# An antibody Fv against a DUF6883 domain-containing protein

Target, a DUF6883 domain-containing protein from Cytophagia: MSLLPFGEKAIVSLEKLTEYVLSETHEEGKNKARVFRNLLEITKEDACKLKEMIQTAVLVNEAKEGKIDRFGKRYSVDFEVKSPTNEVVTIRTGWIVRNDSPYPNFVTCFVLKN

Starting Fv: VH: QVQLVQSGAEMKKPGASVKVSCKASGYISTTSFIHWVRQAPGQGLEWMGWIDLKLPLLNYAQKFQDWVTMTRDTSINTAYMELRLRSDDTAVYYCARAPLRIGRLVIEDWGQGTLVTVSS VL: DIQMTQSPSFLSASVGDRVTITCRASQGIRKYVAWYQQKPGKAPKLLIYAASNLHRGVPSRFGGSGSGTEFTLTISSLQPEDFATYYCQQNYKRPPTFGPGTKVEIK

In silico complex, binder last:
Amino acid sequence: MSLLPFGEKAIVSLEKLTEYVLSETHEEGKNKARVFRNLLEITKEDACKLKEMIQTAVLVNEAKEGKIDRFGKRYSVDFEVKSPTNEVVTIRTGWIVRNDSPYPNFVTCFVLKN
Amino acid sequence: QVQLVQSGAEMKKPGASVKVSCKASGYISTTSFIHWVRQAPGQGLEWMGWIDLKLPLLNYAQKFQDWVTMTRDTSINTAYMELRLRSDDTAVYYCARAPLRIGRLVIEDWGQGTLVTVSS
Amino acid sequence: DIQMTQSPSFLSASVGDRVTITCRASQGIRKYVAWYQQKPGKAPKLLIYAASNLHRGVPSRFGGSGSGTEFTLTISSLQPEDFATYYCQQNYKRPPTFGPGTKVEIK
């Protein structure tokens, strides 16, 4: 298993981080956003920091290959962070390399419990 | 151009802890990691983990994760490695910088090393 | 973990000799190999990265080659300052691992 293909050019939408991943009012994402706040003290105001963490993490952590479907090939990249209480917490990121581009696009991320 | 200056040698007994510091000076890019690598007397190099000085990112080597704690102080560009010592942990402990631009986990700059001697 | 081996473990050579050190990985690692030089009492120093790229400031008598599982470090004309221990390191997968070293001694 190797790194995310073209990870140095990975596309991470800041809007997806502010309006979905870290949105405590988003109908489908709010519970995961609260875990980011509760465990890591990461909120919408930290979206640029989280983006930078994700972009750095994909350069050094293995990618696991997922399904190939009509939209493209999917990958996940897990990475570890040090919490404000000095505990190690794992974040899972989801990616797609679409059929029309070689560059991975960020889909989502969330904190892994246990 | 980047210099890593480590804290001085330590003499400890089994069961004690040691905390080695590594201060980075010079240009530090946002994609540089500080690795910890040890070398027992007369032996080779063993990777212990890495920590980022800017972001809360790290990895521990699995064999060390239960008794090594890596921390940092971003305000003084200093990384720390704390180890609960066993009698076979005598080694030189190096911090080292790996900029991602020349390859994943390729170590470009090394600190001078910190000898930790464990004797009863 | 990917195991790295080196041969020979020890090498006696004279100034001016051509020296070749081999490193083998337990699985394919493409070109993700670095080479380090270490003198007694000193920290290691990067020589080669990505199997064949000479790090800045490293003399041109050093060269690296290989891919997959077998890699070589070559010193084309050994100089007095080249007597040291040489380590290969894979950086393909975590944990990055080092070879056991090749000590180059004066004959």

The site spans a helical stretch from K49 to V60, strand residues including F79 to K82, and loop residues M1, L3 and N61. Antibody residues are marked VH or VL and numbered sequentially along each chain; unmarked residues are the target's.

All structures and binding outcomes here are computed, not measured. Each design modifies the best so far, the incumbent, and is compared with it.

## Design 1: VH S32->D, VL R94->Y

VH S32 in CDR-H1 has no steady target contact, and VL R94 in CDR-L3 only grazes N61. What do aspartate and tyrosine bring?

Result: The pair is expected to enhance affinity and becomes the incumbent. VL Y94 packs against M1 and hydrogen-bonds to the V60 backbone, while VH L55 gains contact with T56. VH D32 makes no steady contact, so tyrosine is the likelier contributor, though neither swap is isolated.

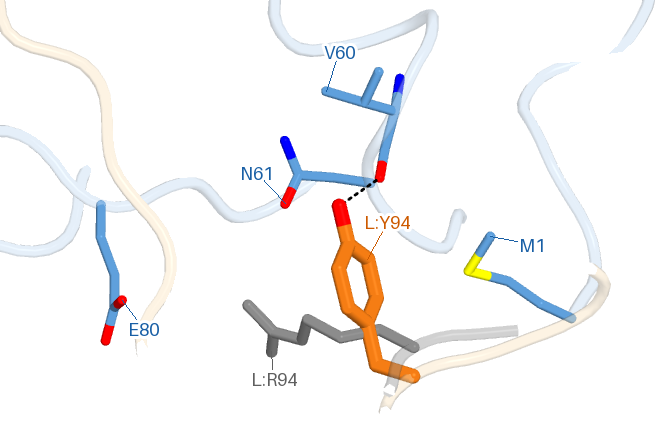
VL R94->Y near M1, V60 and N61, with the old side chain gray, the new one orange and target residues blue. Dashes in these pictures mark polar contacts in a single prediction; the text goes by what most predictions agree on, which may be fewer bonds.

## Design 2: VH F33->I, VL Y92->L

VH F33 in CDR-H1 packs against T56 and V60. VL Y92 in CDR-L3 rests on M1 and hydrogen-bonds to its backbone. How do aliphatic replacements compare?

Result: They are expected to reduce affinity greatly, and no reliable pose emerges. Losing either ring, or the tyrosine hydroxyl, could be responsible.

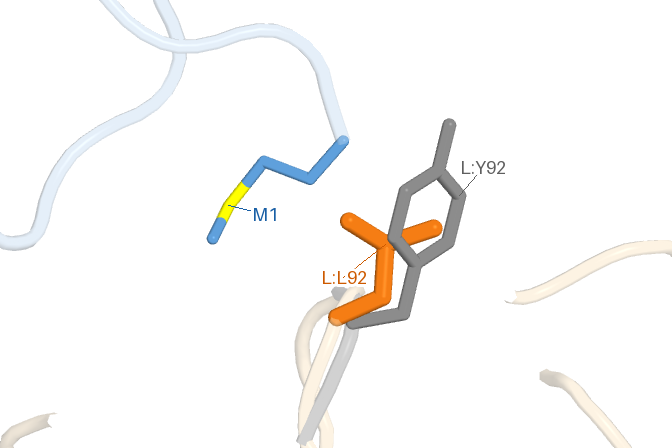
VL Y92->L beside M1, overlaid on the incumbent's pose.

## Design 3: VH F33->G, VH L58->V

VH F33 covers T56 and V60, while VH L58 in CDR-H2 lies against E80 and K82. What follows from shortening both?

Result: A large reduction in affinity is expected, with the binding pose uncertain. Packing may suffer at both helix and strand.

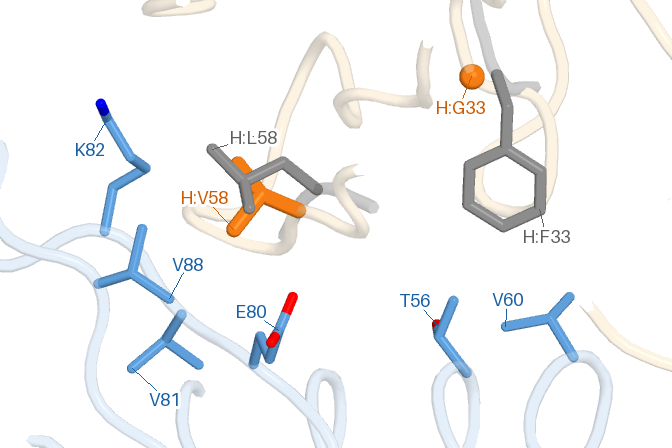
VH L58->V and VH F33->G with T56, V60, E80 and K82.

## Design 4: VH L58->G

What happens when only VH L58, which contacts E80 and K82, loses its side chain?

Result: This swap is expected to reduce affinity sharply. Glycine just brushes E80 and no longer packs against K82. Leucine probably matters because it covers the nonpolar stems of these charged residues.

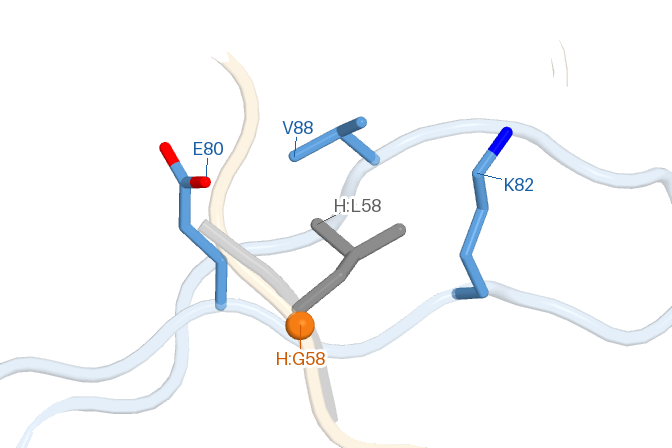
VH L58->G near E80, K82 and V88.

## Design 5: VH W50->Q, VH L100->I

VH W50 in CDR-H2 touches V60, and VH L100 in CDR-H3 touches L59 and V60. How does this patch respond to an amide and a differently branched chain?

Result: Affinity is expected to fall steeply, and the complex cannot be modelled reliably. Glutamine offers less hydrophobic surface and isoleucine changes the shape; either could loosen the fit.

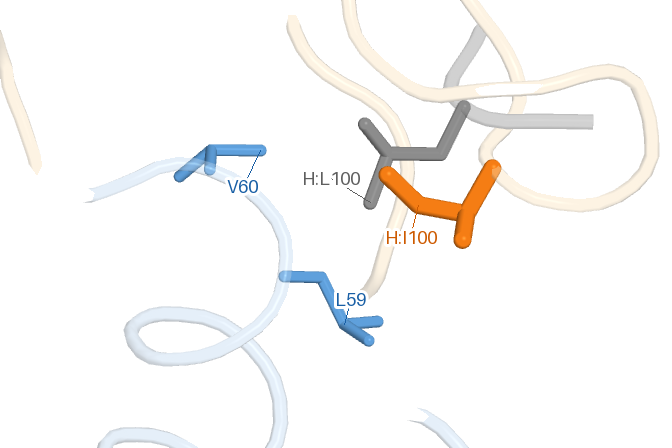
VH L100->I beside L59 and V60.

## Design 6: VH F33->D

VH F33 presents a ring to T56 and V60. What does a carboxylate do there?

Result: This single swap is expected to reduce affinity greatly, leaving no dependable pose. Aspartate probably forfeits the ring's packing and puts charge against nonpolar surface.

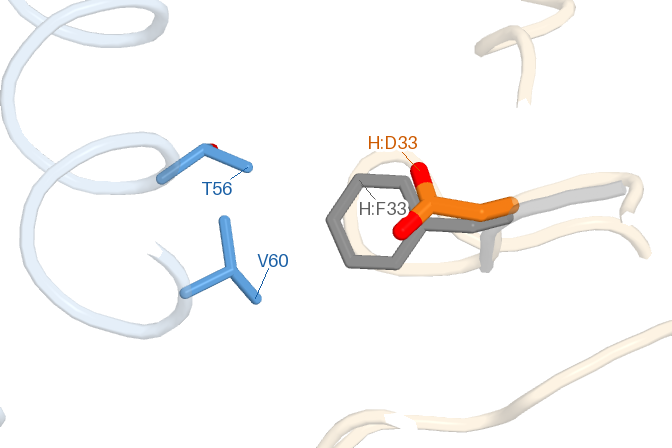
VH F33->D near T56 and V60, overlaid on the incumbent's pose.

## Design 7: VH L55->F, VH R104->L

VH L55 in CDR-H2 sits on E52, M53 and T56. VH R104 in CDR-H3 reaches M1 and L3. How do phenylalanine and leucine fare?

Result: Much lower affinity is expected, without a trustworthy pose. The ring may crowd the helix, or leucine may lack arginine's reach.

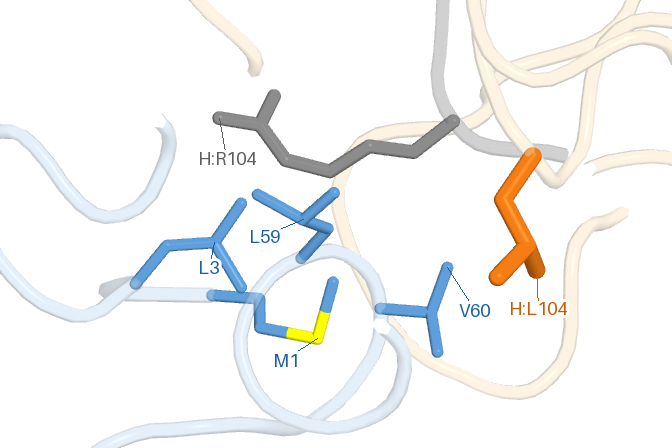
VH R104->L near M1 and L3, overlaid on the incumbent's pose.

## Design 8: VH T30->E

VH T30 in CDR-H1 hydrogen-bonds to E52. What is the effect of glutamate?

Result: It is expected to reduce affinity substantially, and the pose is unresolved. A hydroxyl donor gives way to a negative charge that probably repels E52.

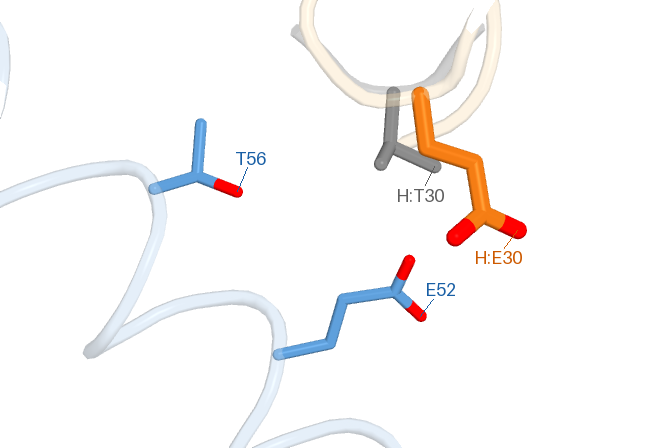
VH T30->E near E52 and T56, overlaid on the incumbent's pose.

## Design 9: VL Y92->F, VL Y94->R

Both tyrosines pack against M1. VL Y92 also hydrogen-bonds to the M1 backbone, and VL Y94 to that of V60. What if the first loses its hydroxyl and the second reverts?

Result: A steep drop in affinity is expected, with no convincing pose. Lost backbone hydrogen bonds are a plausible cause, but the two swaps' effects cannot be separated.

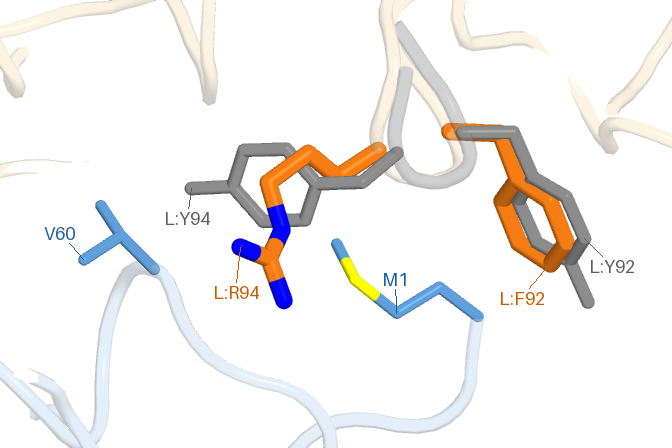
VL Y94->R and VL Y92->F near M1 and V60, overlaid on the incumbent's pose.

## Design 10: VH F33->G, VH L55->Y

VH F33 contacts T56 and V60; VH L55 contacts E52, M53 and T56. What comes of removing one ring and adding another along the helix?

Result: The combination is expected to reduce affinity greatly and yields no reliable pose. Glycine may leave a gap, while tyrosine may fit the leucine's space poorly.

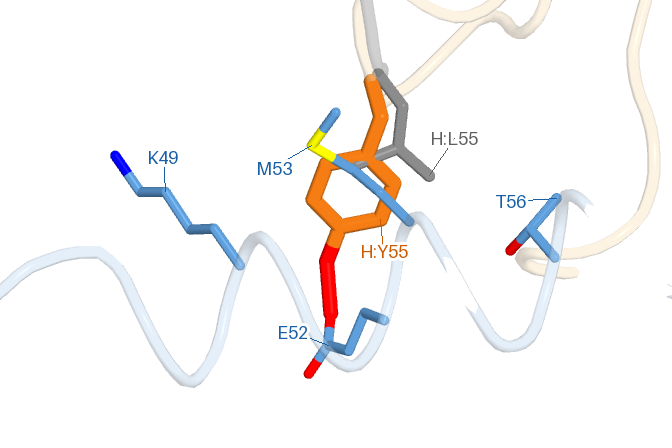
VH L55->Y near K49, E52, M53 and T56.

## Design 11: VH T31->N, VH L100->F

VH T31 in CDR-H1 lightly touches T56, and VH L100 packs against L59 and V60. How do larger side chains compare?

Result: Affinity is expected to be far lower, with the pose in doubt. Together with design 5, this hints that leucine's shape matters at VH 100, although both designs carry a second swap.

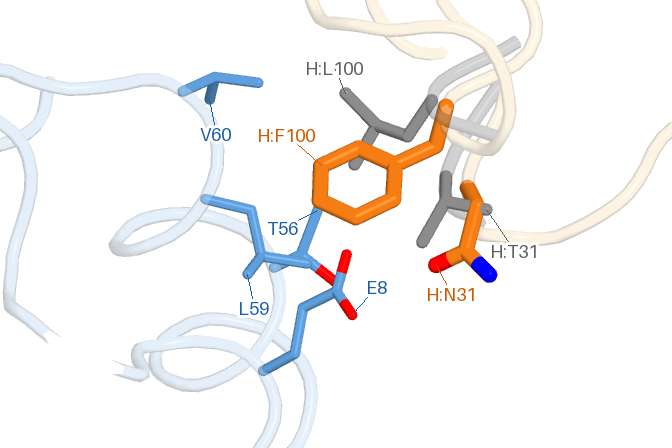
VH L100->F and VH T31->N near T56, L59 and V60, overlaid on the incumbent's pose.

## Design 12: VH T31->K

VH T31 makes only a glancing contact with T56. What does a long, flexible side chain do here?

Result: Lysine is expected to enhance affinity, making this design the incumbent. VH K31 packs against L59, probably using a hydrocarbon stem that reaches farther than threonine or asparagine can.

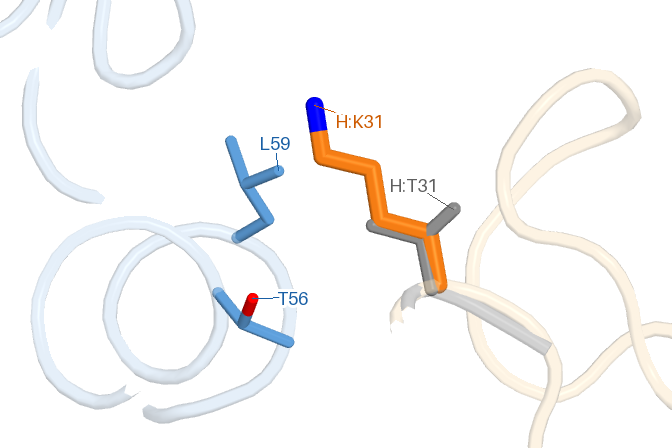
VH T31->K near T56 and L59.

## Design 13: VH L55->F

VH L55 lies across E52, M53 and T56. What does phenylalanine do without an accompanying swap?

Result: It is expected to reduce affinity. The ring keeps E52 and M53 and trades T56 for K49, while VH T30 loses its hydrogen bond and packing with E52. The extra bulk apparently disturbs a neighboring contact.

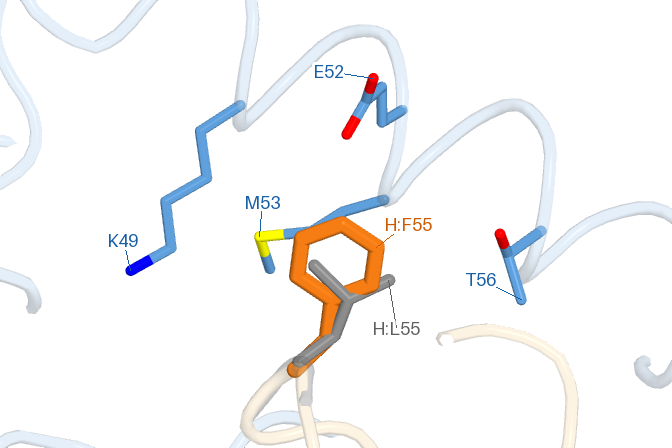
VH L55->F with K49, E52, M53 and T56.

## Design 14: VH F33->H, VH P56->V

VH F33 meets T56 and V60. VH P56 in CDR-H2 packs against K49 and M53 and forms a backbone-to-backbone hydrogen bond with K82. How do histidine and valine serve?

Result: They are expected to reduce affinity sharply, and no pose is dependable. Histidine is more polar than phenylalanine, and valine lacks the proline rigidity that may position the loop.

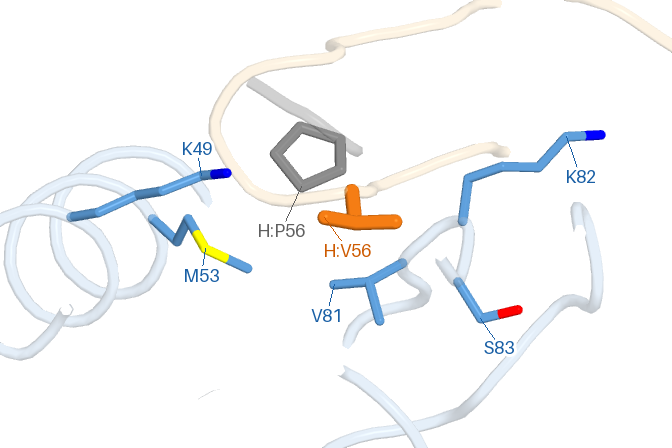
VH P56->V near K49, M53 and K82, overlaid on the incumbent's pose.

## Design 15: VH R104->W

VH R104 extends along M1 and L3. What does tryptophan offer these hydrophobic neighbors?

Result: A large loss of affinity is expected, with no reliable pose. As design 7 also hints, hydrophobicity alone seems insufficient; arginine's flexible length or charge may matter.

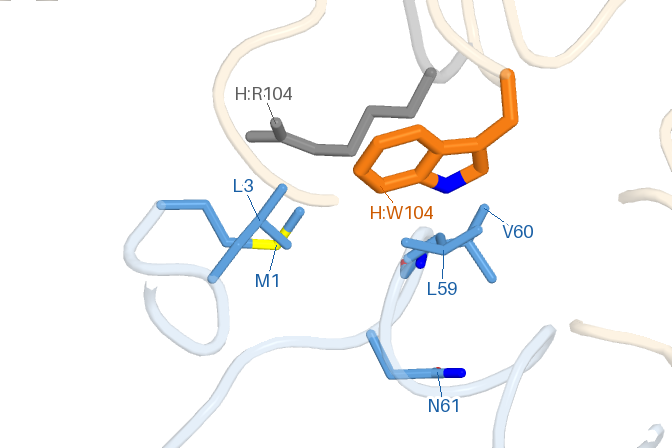
VH R104->W near M1, L3 and V60, overlaid on the incumbent's pose.

## Design 16: VH P56->Y, VL Y92->F

VH P56 contacts K49, M53 and the K82 backbone. VL Y92 packs against M1 and hydrogen-bonds to its backbone, partly through its own main chain. What do these aromatic swaps change?

Result: They are expected to reduce affinity greatly, leaving the pose uncertain. Losing proline's constraint or tyrosine's hydroxyl could each explain it.

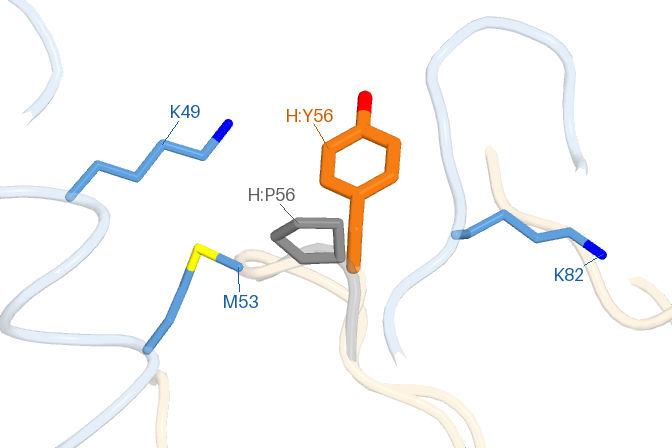
VH P56->Y near K49, M53 and K82.

## Design 17: VH D52->N, VL Y32->N

VH D52 in CDR-H2 grazes T56, while VL Y32 in CDR-L1 has no steady target contact. What does asparagine do at both positions?

Result: The pair is expected to enhance affinity and becomes the incumbent. VH N52 still only grazes T56, and VL N32 makes no steady contact. The contacts do not explain the gain, and neither swap can be credited alone.

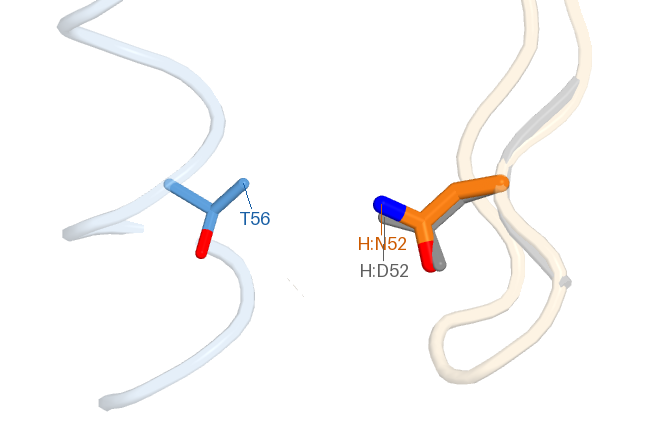
VH D52->N beside T56.

## The final design

Design 17 is the best overall, with a confidently modelled interface and much higher expected affinity than the start. It carries VH T31->K, VH S32->D, VH D52->N, VL Y32->N and VL R94->Y.

Final Fv: VH: QVQLVQSGAEMKKPGASVKVSCKASGYISTKDFIHWVRQAPGQGLEWMGWINLKLPLLNYAQKFQDWVTMTRDTSINTAYMELRLRSDDTAVYYCARAPLRIGRLVIEDWGQGTLVTVSS VL: DIQMTQSPSFLSASVGDRVTITCRASQGIRKNVAWYQQKPGKAPKLLIYAASNLHRGVPSRFGGSGSGTEFTLTISSLQPEDFATYYCQQNYKYPPTFGPGTKVEIK

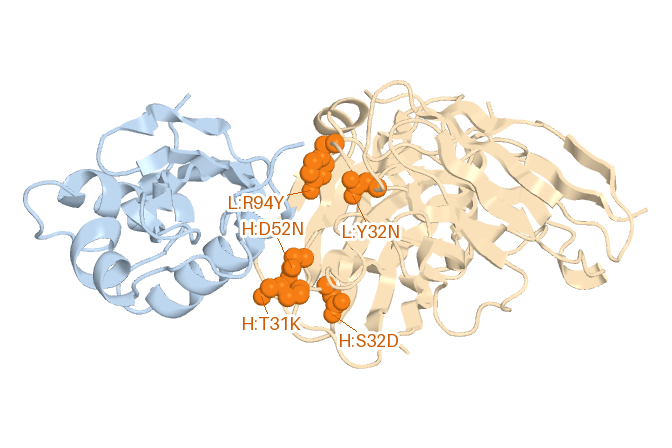
The final complex, with the target pale blue, the antibody pale orange and side chains that differ from the start as orange spheres.

## What this target wants

Along the helix, the predictions favor close nonpolar packing: phenylalanine at VH 33 against T56 and V60, leucine at VH 55, and a long lysine at VH 31 reaching L59. E52 suits the hydroxyl of VH T30. At the strand, VH L58 covers E80 and K82, and near the N-terminus VH R104 lies along M1 and L3.

The favored design also keeps VH W50 and VH L100 on V60, VH P56 against the K82 backbone, and VL Y92 and VL Y94 packing on M1 and hydrogen-bonding to target backbone. These were changed only in pairs, so their individual importance is less certain.

The predictions disfavor acidic residues at VH 30 or VH 33, glycine at VH 58, and bulky rings at VH 55 or VH 104. Every predicted gain comes from changing positions that had little or no target contact while preserving the established packing.